User: A binder to this phage protein faces a site where greasy side chains lie among polar and charged ones, spread over strands, loops and a stretch of helix. How can a nanobody cover the first kind while satisfying the rest?

Target: MSIFEQFRHYLATARLIDGFTVQMVTWIEQKGDGGKAQYMVFQPSGGTGRLDDLSADDNVQVILVSGQNDPQPVIQRAQEILDYVAAHPDDDCLNAVFNLGGMPTPIPTQENRYIIRLLFRCTS

Starting nanobody: EVQLVESGGGLVQPGRSLTLSCAASGFISSSYSVGWYRQAPGKQRELVAAILNGFTMYADSVKGRFTISRDNAKNSIYLQMNSLRPEDTALYYCAAISYYDFTSYWGQGTQVTVSS

A model of the two together, with the target as the first chain:
């Protein structure tokens, strides 16, 4: 199990992925719900592009994608995730978990949604 | 702006192999993942394989059977599909998706049907 799959499990155990369509690596908007679905995407690494940067393998990004024109629930969930990680810096699978960079400003998408990108360092 | 065109789909018997190709009509920045996705009738589109910043990821159902590769000289992305099974039957899409804001470019899809 990859480190970002282990981090997904960590959040799932805390019920922090509830109400989100979970996707891995990238976001694919799904049709048929009138744009109401919210997404949580788990990506490895902070995107350095350097093949010799082995320390980046411990970084996980969690991206929350809001429902159309409805950013507040993902803003709130992002804060809940940050608070949880601060209070619970490990679990059965992860030896250490901590946030890097805090709460970012939401970024709009072309689909009238908002993205919040959270960065964590994880060791197992 | 990038246009993606898939090819190589078809009807094959179980256990056989196919190679899908995706030709890109422009530069794909390293800030984009490139990958293959598939959609069977009545199902959601799912990841098959992707390359992002030197990481290669495969869906569990295709690990060990499928291989994604990229040829920068030909500006092309390939999916080698070995040991094909009926459950691999789907419309296969090539995509380039921004790492940062998820701006995406999709091909039209190429049908793969695995049947006796």
């Amino acid at each position: 199990m990859s480190i970002f799959e282990q981090f997904r499990h960590y959040l799932a155990t805390a019920r922090l992925i509830d109400g989100f369509t979970v996707q891995m690596v990238t976001w694919i908007e799904q049709k048929g719900d009138g744009g109401k679905a919210q997404y949580m995407v788990f990506q490895p690494s902070g995107g350095t592009g350097r093949l010799d940067d082995l320390s980046a393998d411990d970084n996980v990004q969690v991206i929350l994608v809001s429902g159309q024109n409805d950013p507040q629930p993902v803003i709130q969930r992002a804060q809940e995730i940050l608070d949880y990680v601060a209070a619970h810096p490990d679990d059965d699978c992860l030896n250490a978990v901590f946030n890097l960079g805090g709460m970012p400003t939401p970024i709009p998408t072309q689909e009238n949604r908002y993205i919040i990108r959270l960065l964590f360092r994880c060791t197992s | 702006e990038v246009q993606l065109v898939e090819s190589g789909g078809g009807l094959v018997q179980p256990g056989r192999s196919l190679t899908l190709s995706c030709a890109a009509s422009g530069f794909i920045s390293s800030s984009y993942s490139v990958g293959w996705y598939r959609q069977a009738p009545g199902k959601q589109r799912e990841l098959v394989a992707a390359i992002l910043n030197g990481f290669t990821m495969y869906a569990d159902s295709v690990k060990g059977r499928f291989t994604i590769s990229r040829d920068n000289a030909k500006n092309s992305i390939y999916l080698q599909m070995n040991s094909l099974r009926p459950e691999d039957t789907a419309l296969y899409y090539c995509a380039a998706i921004s790492y940062y804001d998820f701006t995406s470019y999709w091909g039209q899809g190429t049908q793969v049907t695995v049947s006796s």

Reply: The nanobody starts with CDR2, CDR3 and some framework residues against the site. Every structure and outcome here is computed, with no measurement behind it. Numbering runs sequentially along each chain, not by an antibody scheme. Each nanobody mutant is built on, and compared with, the best design so far.

User: What does F102G do in CDR3?

Reply: Binder F102 rests against target T26, W27, I63 and I115. With glycine, predicted affinity falls. No reliable pose emerges, probably because this largely hydrophobic patch loses the ring covering it.

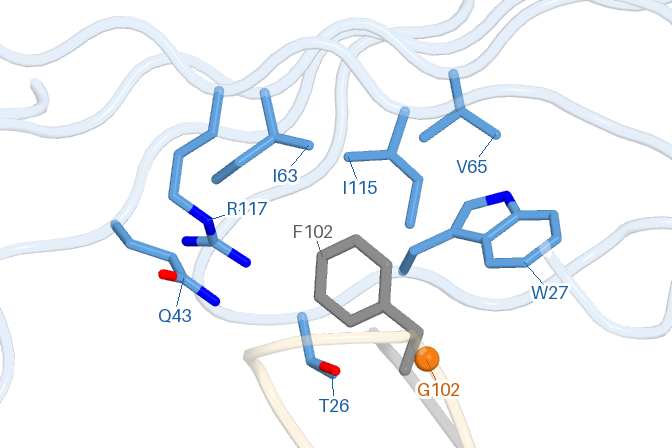
F102G overlaid on the earlier pose near target W27, I63 and I115, with the old side chain gray, the new orange and target residues blue. Throughout, dashed lines are the polar contacts of just the one model drawn; the discussion ignores those that don't recur across predictions.

User: And I97S, in the same loop?

Reply: Binder I97 contacts target T26. The mutant underperforms in silico. Its placement is uncertain, and serine may be too small and polar to replace that packing.

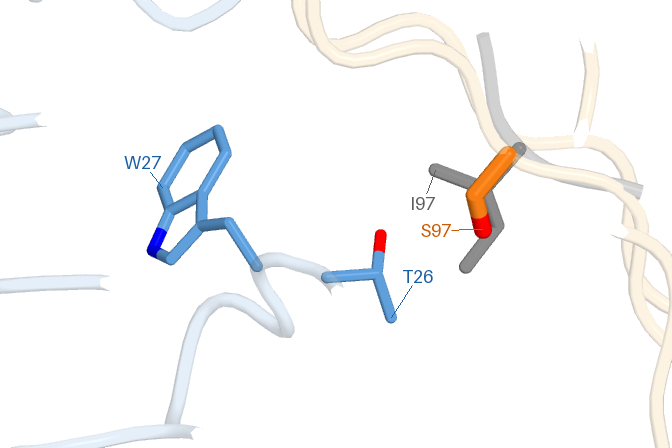
I97S overlaid on the earlier pose, beside target T26 and W27.

User: What about I97R/F102Y?

Reply: Both original residues touch target T26, and the phenylalanine also reaches W27, I63 and I115. Predicted affinity drops. There is no dependable pose, and this pair alone cannot apportion the blame.

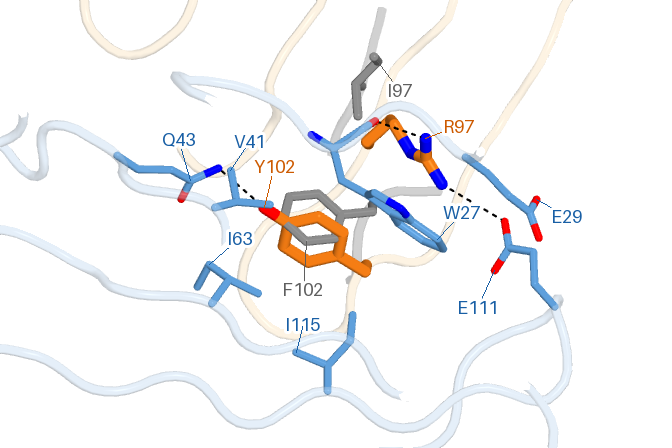
I97R/F102Y with target W27, E29, I63 and I115.

User: How does L52M fare in CDR2?

Reply: Binder L52 only grazes target V25. Predicted affinity is about level, so leucine stays. Methionine meets target V25, Q43 and P44, but binder Y99 loses its contacts with target Q43 and Q61, perhaps cancelling the gain.

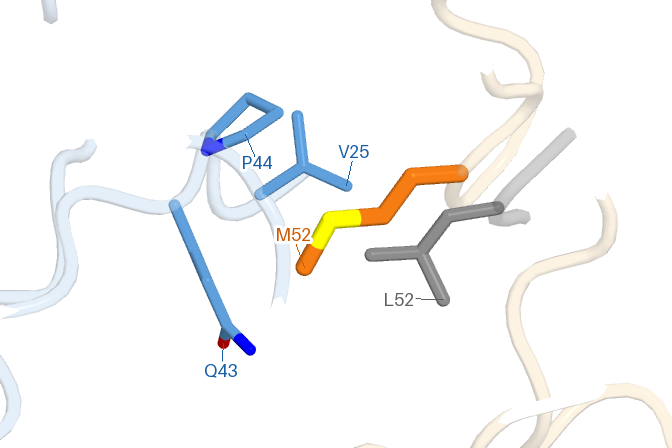
L52M beside target V25, Q43 and P44.

User: And N53D next door?

Reply: Binder N53 lies against target G49. The mutant performs similarly in silico and is not kept. Aspartate just brushes target G46, while binder F55 gains target P44, suggesting the asparagine contact is dispensable.

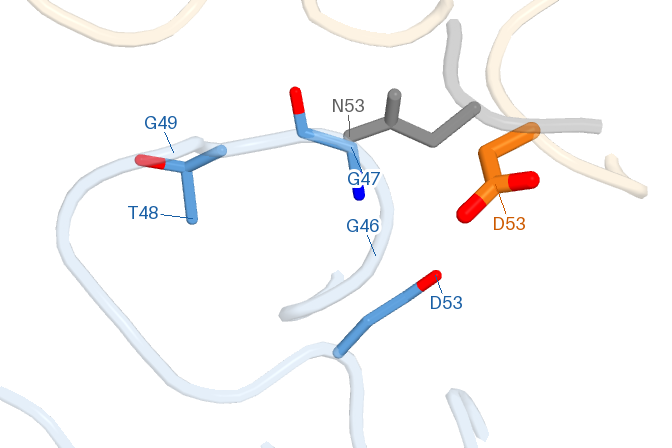
N53D near target G46 through G49.

User: What does F102Y do alone?

Reply: It adds a hydroxyl to the ring lying on target T26, W27, I63 and I115. Predicted affinity falls. The pose is unresolved, but burying a polar group here is plausibly costly.

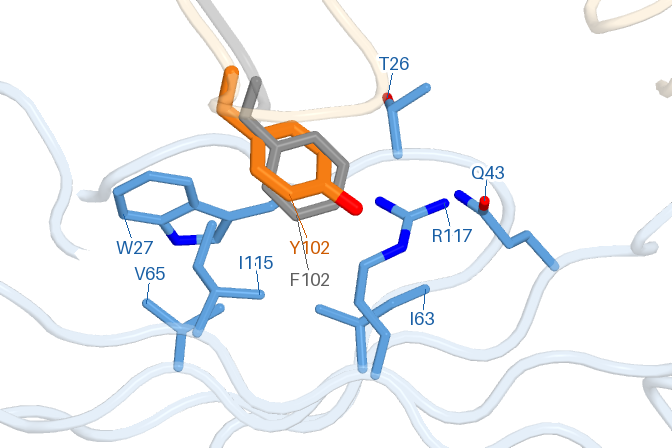
F102Y among target T26, W27, I63 and I115.

User: What about M57T in CDR2?

Reply: Binder M57 covers target F4, M24 and V25. Predicted affinity hardly moves, and methionine stays. Threonine retains only target V25, though binder F55 picks up target P44, which may compensate.

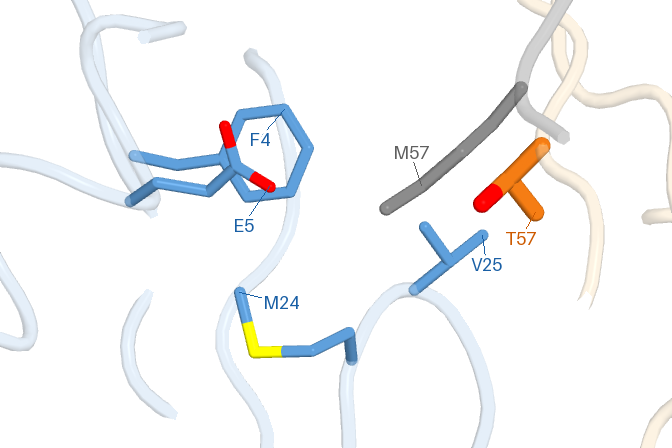
M57T with target F4, M24 and V25.

User: And I97M?

Reply: This replaces the branched side chain on target T26 with a flexible one. It underperforms in silico. No trustworthy pose results, and hydrophobicity alone seems insufficient here.

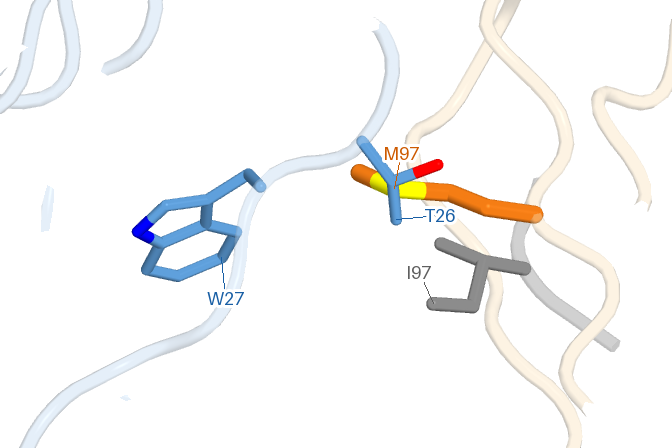
I97M beside target T26 and W27.

User: How about D101N/F102D in CDR3?

Reply: Binder D101 skims target T109 and I115, while its neighbour covers the patch around target W27. Predicted affinity declines. The binder cannot be placed with confidence. A charge on that greasy patch is a likely cause, though neither mutation is isolated.

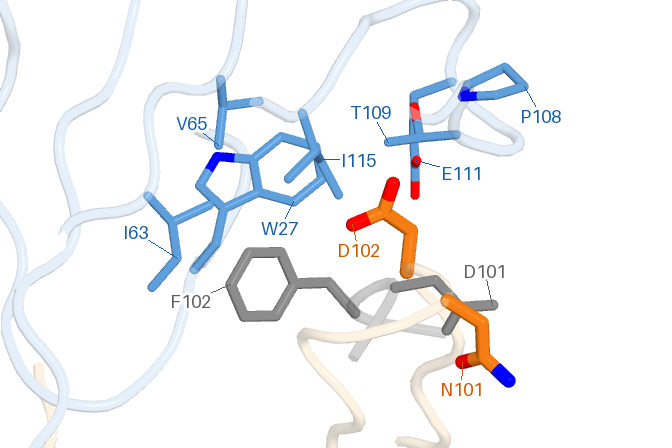
D101N/F102D overlaid on the earlier pose, near target W27, T109 and I115.

User: What does M57F do?

Reply: The methionine touches target F4, M24 and V25. Predicted affinity rises sharply, making this the best design so far. Phenylalanine keeps those partners and adds target E5, while binder L47 and F55 gain target V25 and P44, respectively. A broad, rigid ring probably fits this surface better, even though binder D60 now approaches the like charge of target E5.

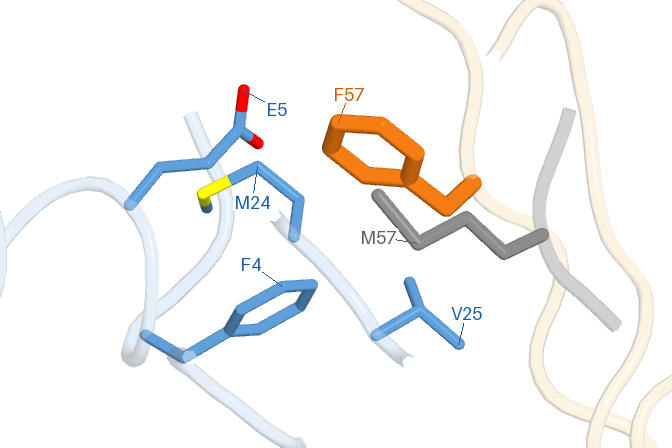
M57F with target F4, E5, M24 and V25.

User: And Y99D in CDR3?

Reply: Binder Y99 now lies against target Q43, G46 and G47. It hydrogen-bonds to target Q61 and the G46 backbone, and has a backbone hydrogen bond with R117. The mutant outperforms in silico, so Y99D is carried forward with M57F. Aspartate touches target G47 and makes backbone hydrogen bonds with Q43 and R117. Binder A50 gains target V25 and binder I97 gains target I28, so a smaller residue may allow closer seating.

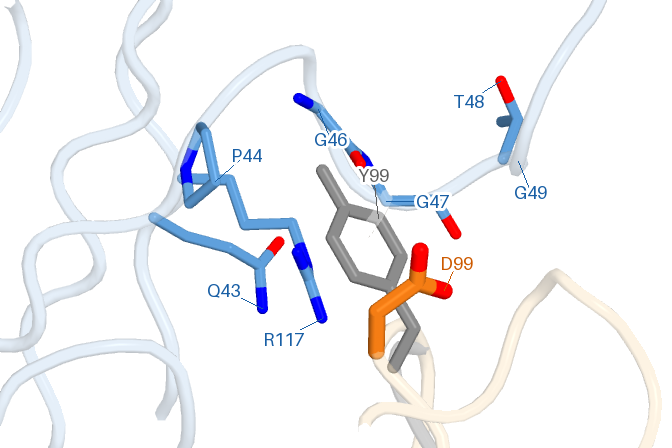
Y99D near target Q43, G47 and R117.

User: What about S33F/I97L?

Reply: Binder S33, in CDR1, lightly touches target V25 and T26, while binder I97 contacts target T26 and I28. Predicted affinity falls steeply. With no credible pose, crowding by the ring and altered branching both remain possible causes.

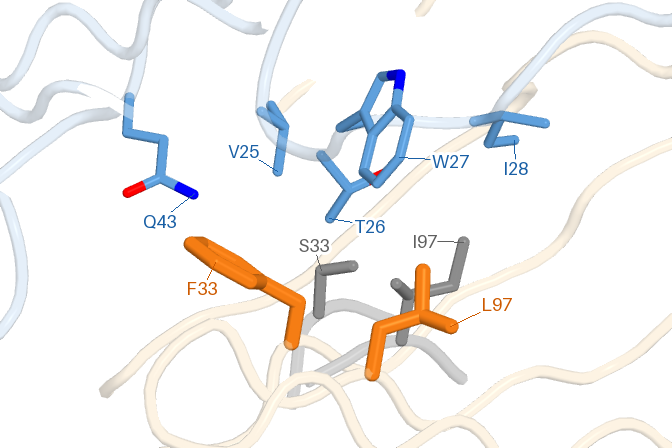
S33F/I97L with target V25, T26 and I28.

User: How does D99E fare?

Reply: The aspartate touches target G47 and has backbone bonds with Q43 and R117. Predicted affinity is essentially unchanged, so aspartate stays. Glutamate hydrogen-bonds to target T26 and Q43 and keeps the R117 bond. Possibly offsetting this, binder F102 loses target T26, and binder R45 loses its backbone bond with target Q30.

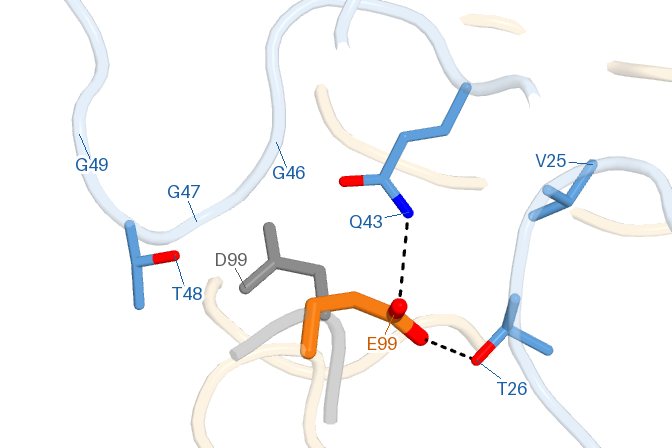
D99E near target T26, Q43 and G47.

User: And F102W?

Reply: The phenylalanine still sits on target T26, W27, I63 and I115. Tryptophan underperforms in silico. It trades target T26 for R117, while binder R45 and I97 lose their respective links to target Q30 and I28. The larger ring may disturb the surrounding fit.

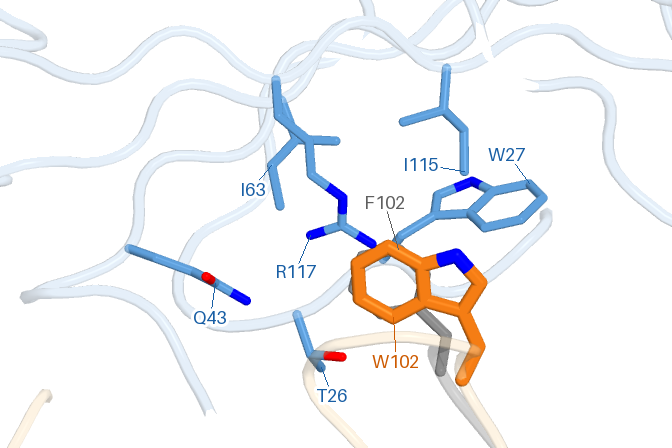
F102W among target W27, I63, I115 and R117.

User: What happens with F57I?

Reply: Binder F57 spans target F4, E5, M24 and V25. Predicted affinity plunges. Isoleucine reaches only target V25, the pose shifts, and binder A50 and L52 lose contacts. The ring's breadth likely helps position CDR2.

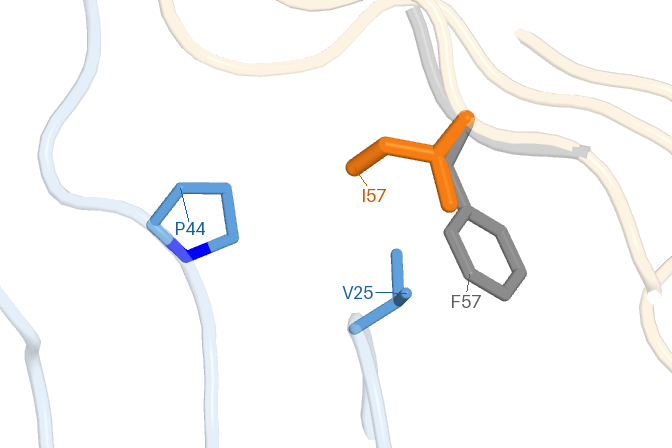
F57I near target V25 and P44, with the old binder overlaid on the new pose.

User: And L52I?

Reply: Binder L52 now contacts target V25, Q43 and P44. Its isomer underperforms by a wide margin in silico. Isoleucine misses target P44, and binder R45, A50 and F57 each lose a contact. Branching nearer the backbone probably fits poorly here.

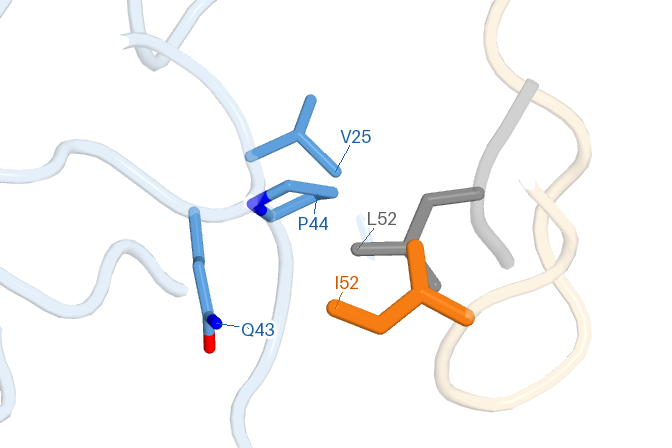
L52I beside target V25, Q43 and P44.

User: What about L52F/Y100P?

Reply: The leucine lies on target V25, Q43 and P44, and binder Y100, in CDR3, has a backbone bond with target R117. Predicted affinity rises, and both mutations are kept. Those contacts persist, and binder D99 gains a hydrogen bond to target Q43 and swaps its backbone bond with R117 for a salt bridge. Binder R45 gains target I28, though binder I97 and F102 each shed a contact. The ring may pack more fully and proline may stiffen the loop, but their effects cannot be separated.

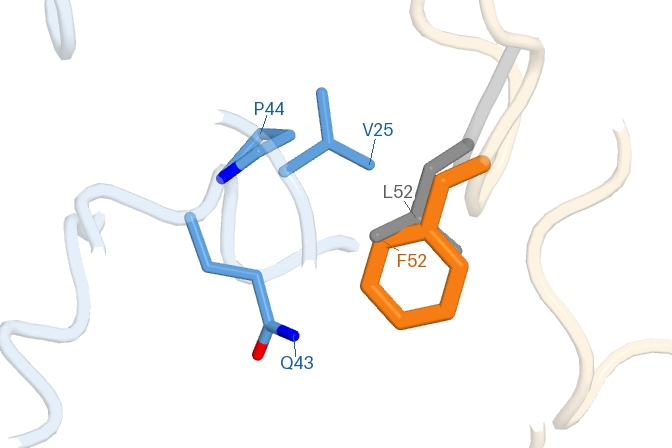
L52F beside target V25, Q43 and P44.

User: How does A50Y fare in CDR2?

Reply: Binder A50 sits against target V25. Predicted affinity falls heavily. Tyrosine also reaches target T26, but the binder shifts, with framework R45 losing target I28 and Q30, and framework L47 losing target M24. There is probably too little room for the ring.

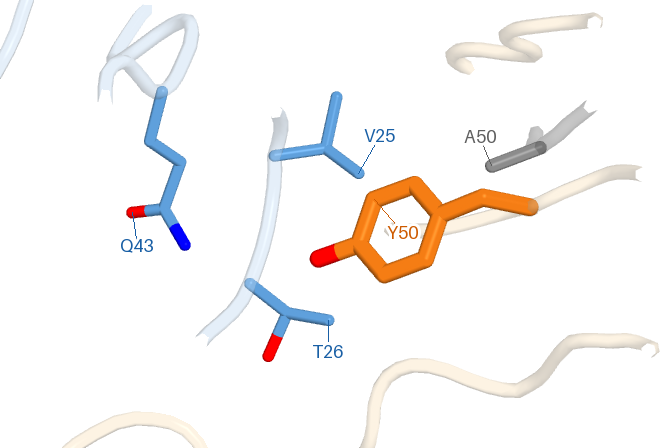
A50Y near target V25, T26 and Q43.

User: Which design ranks highest, and what does this target want?

Reply: The L52F/M57F/Y99D/Y100P design, which far outperforms the start in silico and has a confidently predicted interface.

Its sequence: EVQLVESGGGLVQPGRSLTLSCAASGFISSSYSVGWYRQAPGKQRELVAAIFNGFTFYADSVKGRFTISRDNAKNSIYLQMNSLRPEDTALYYCAAISDPDFTSYWGQGTQVTVSS

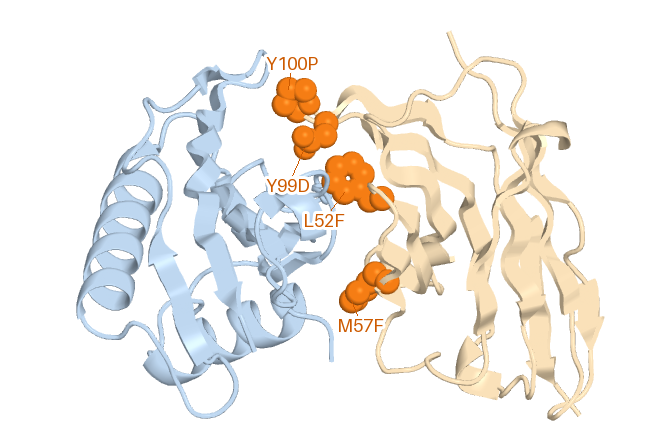
The whole complex, with the target pale blue, the binder pale orange and the side chains changed by L52F/M57F/Y99D/Y100P as orange spheres.

The predictions favor closely fitted hydrophobic side chains. They prefer phenylalanine at binder 57, over target F4, M24 and V25, and at binder 102, against target W27, I63 and I115. Binder 97 suits isoleucine on target T26, and binder 50 a small residue on target V25. At the polar edge, they favor an acidic residue at binder 99, near target Q43 and R117. Binder F52 and P100 are supported only as a pair. Framework Y37, R45 and W106 cover target I28, although no mutant tests them.

The predictions argue against shrinking, enlarging or adding polarity to binder F102, replacing I97, putting isoleucine at 52 or 57, and adding a bulky ring at 50.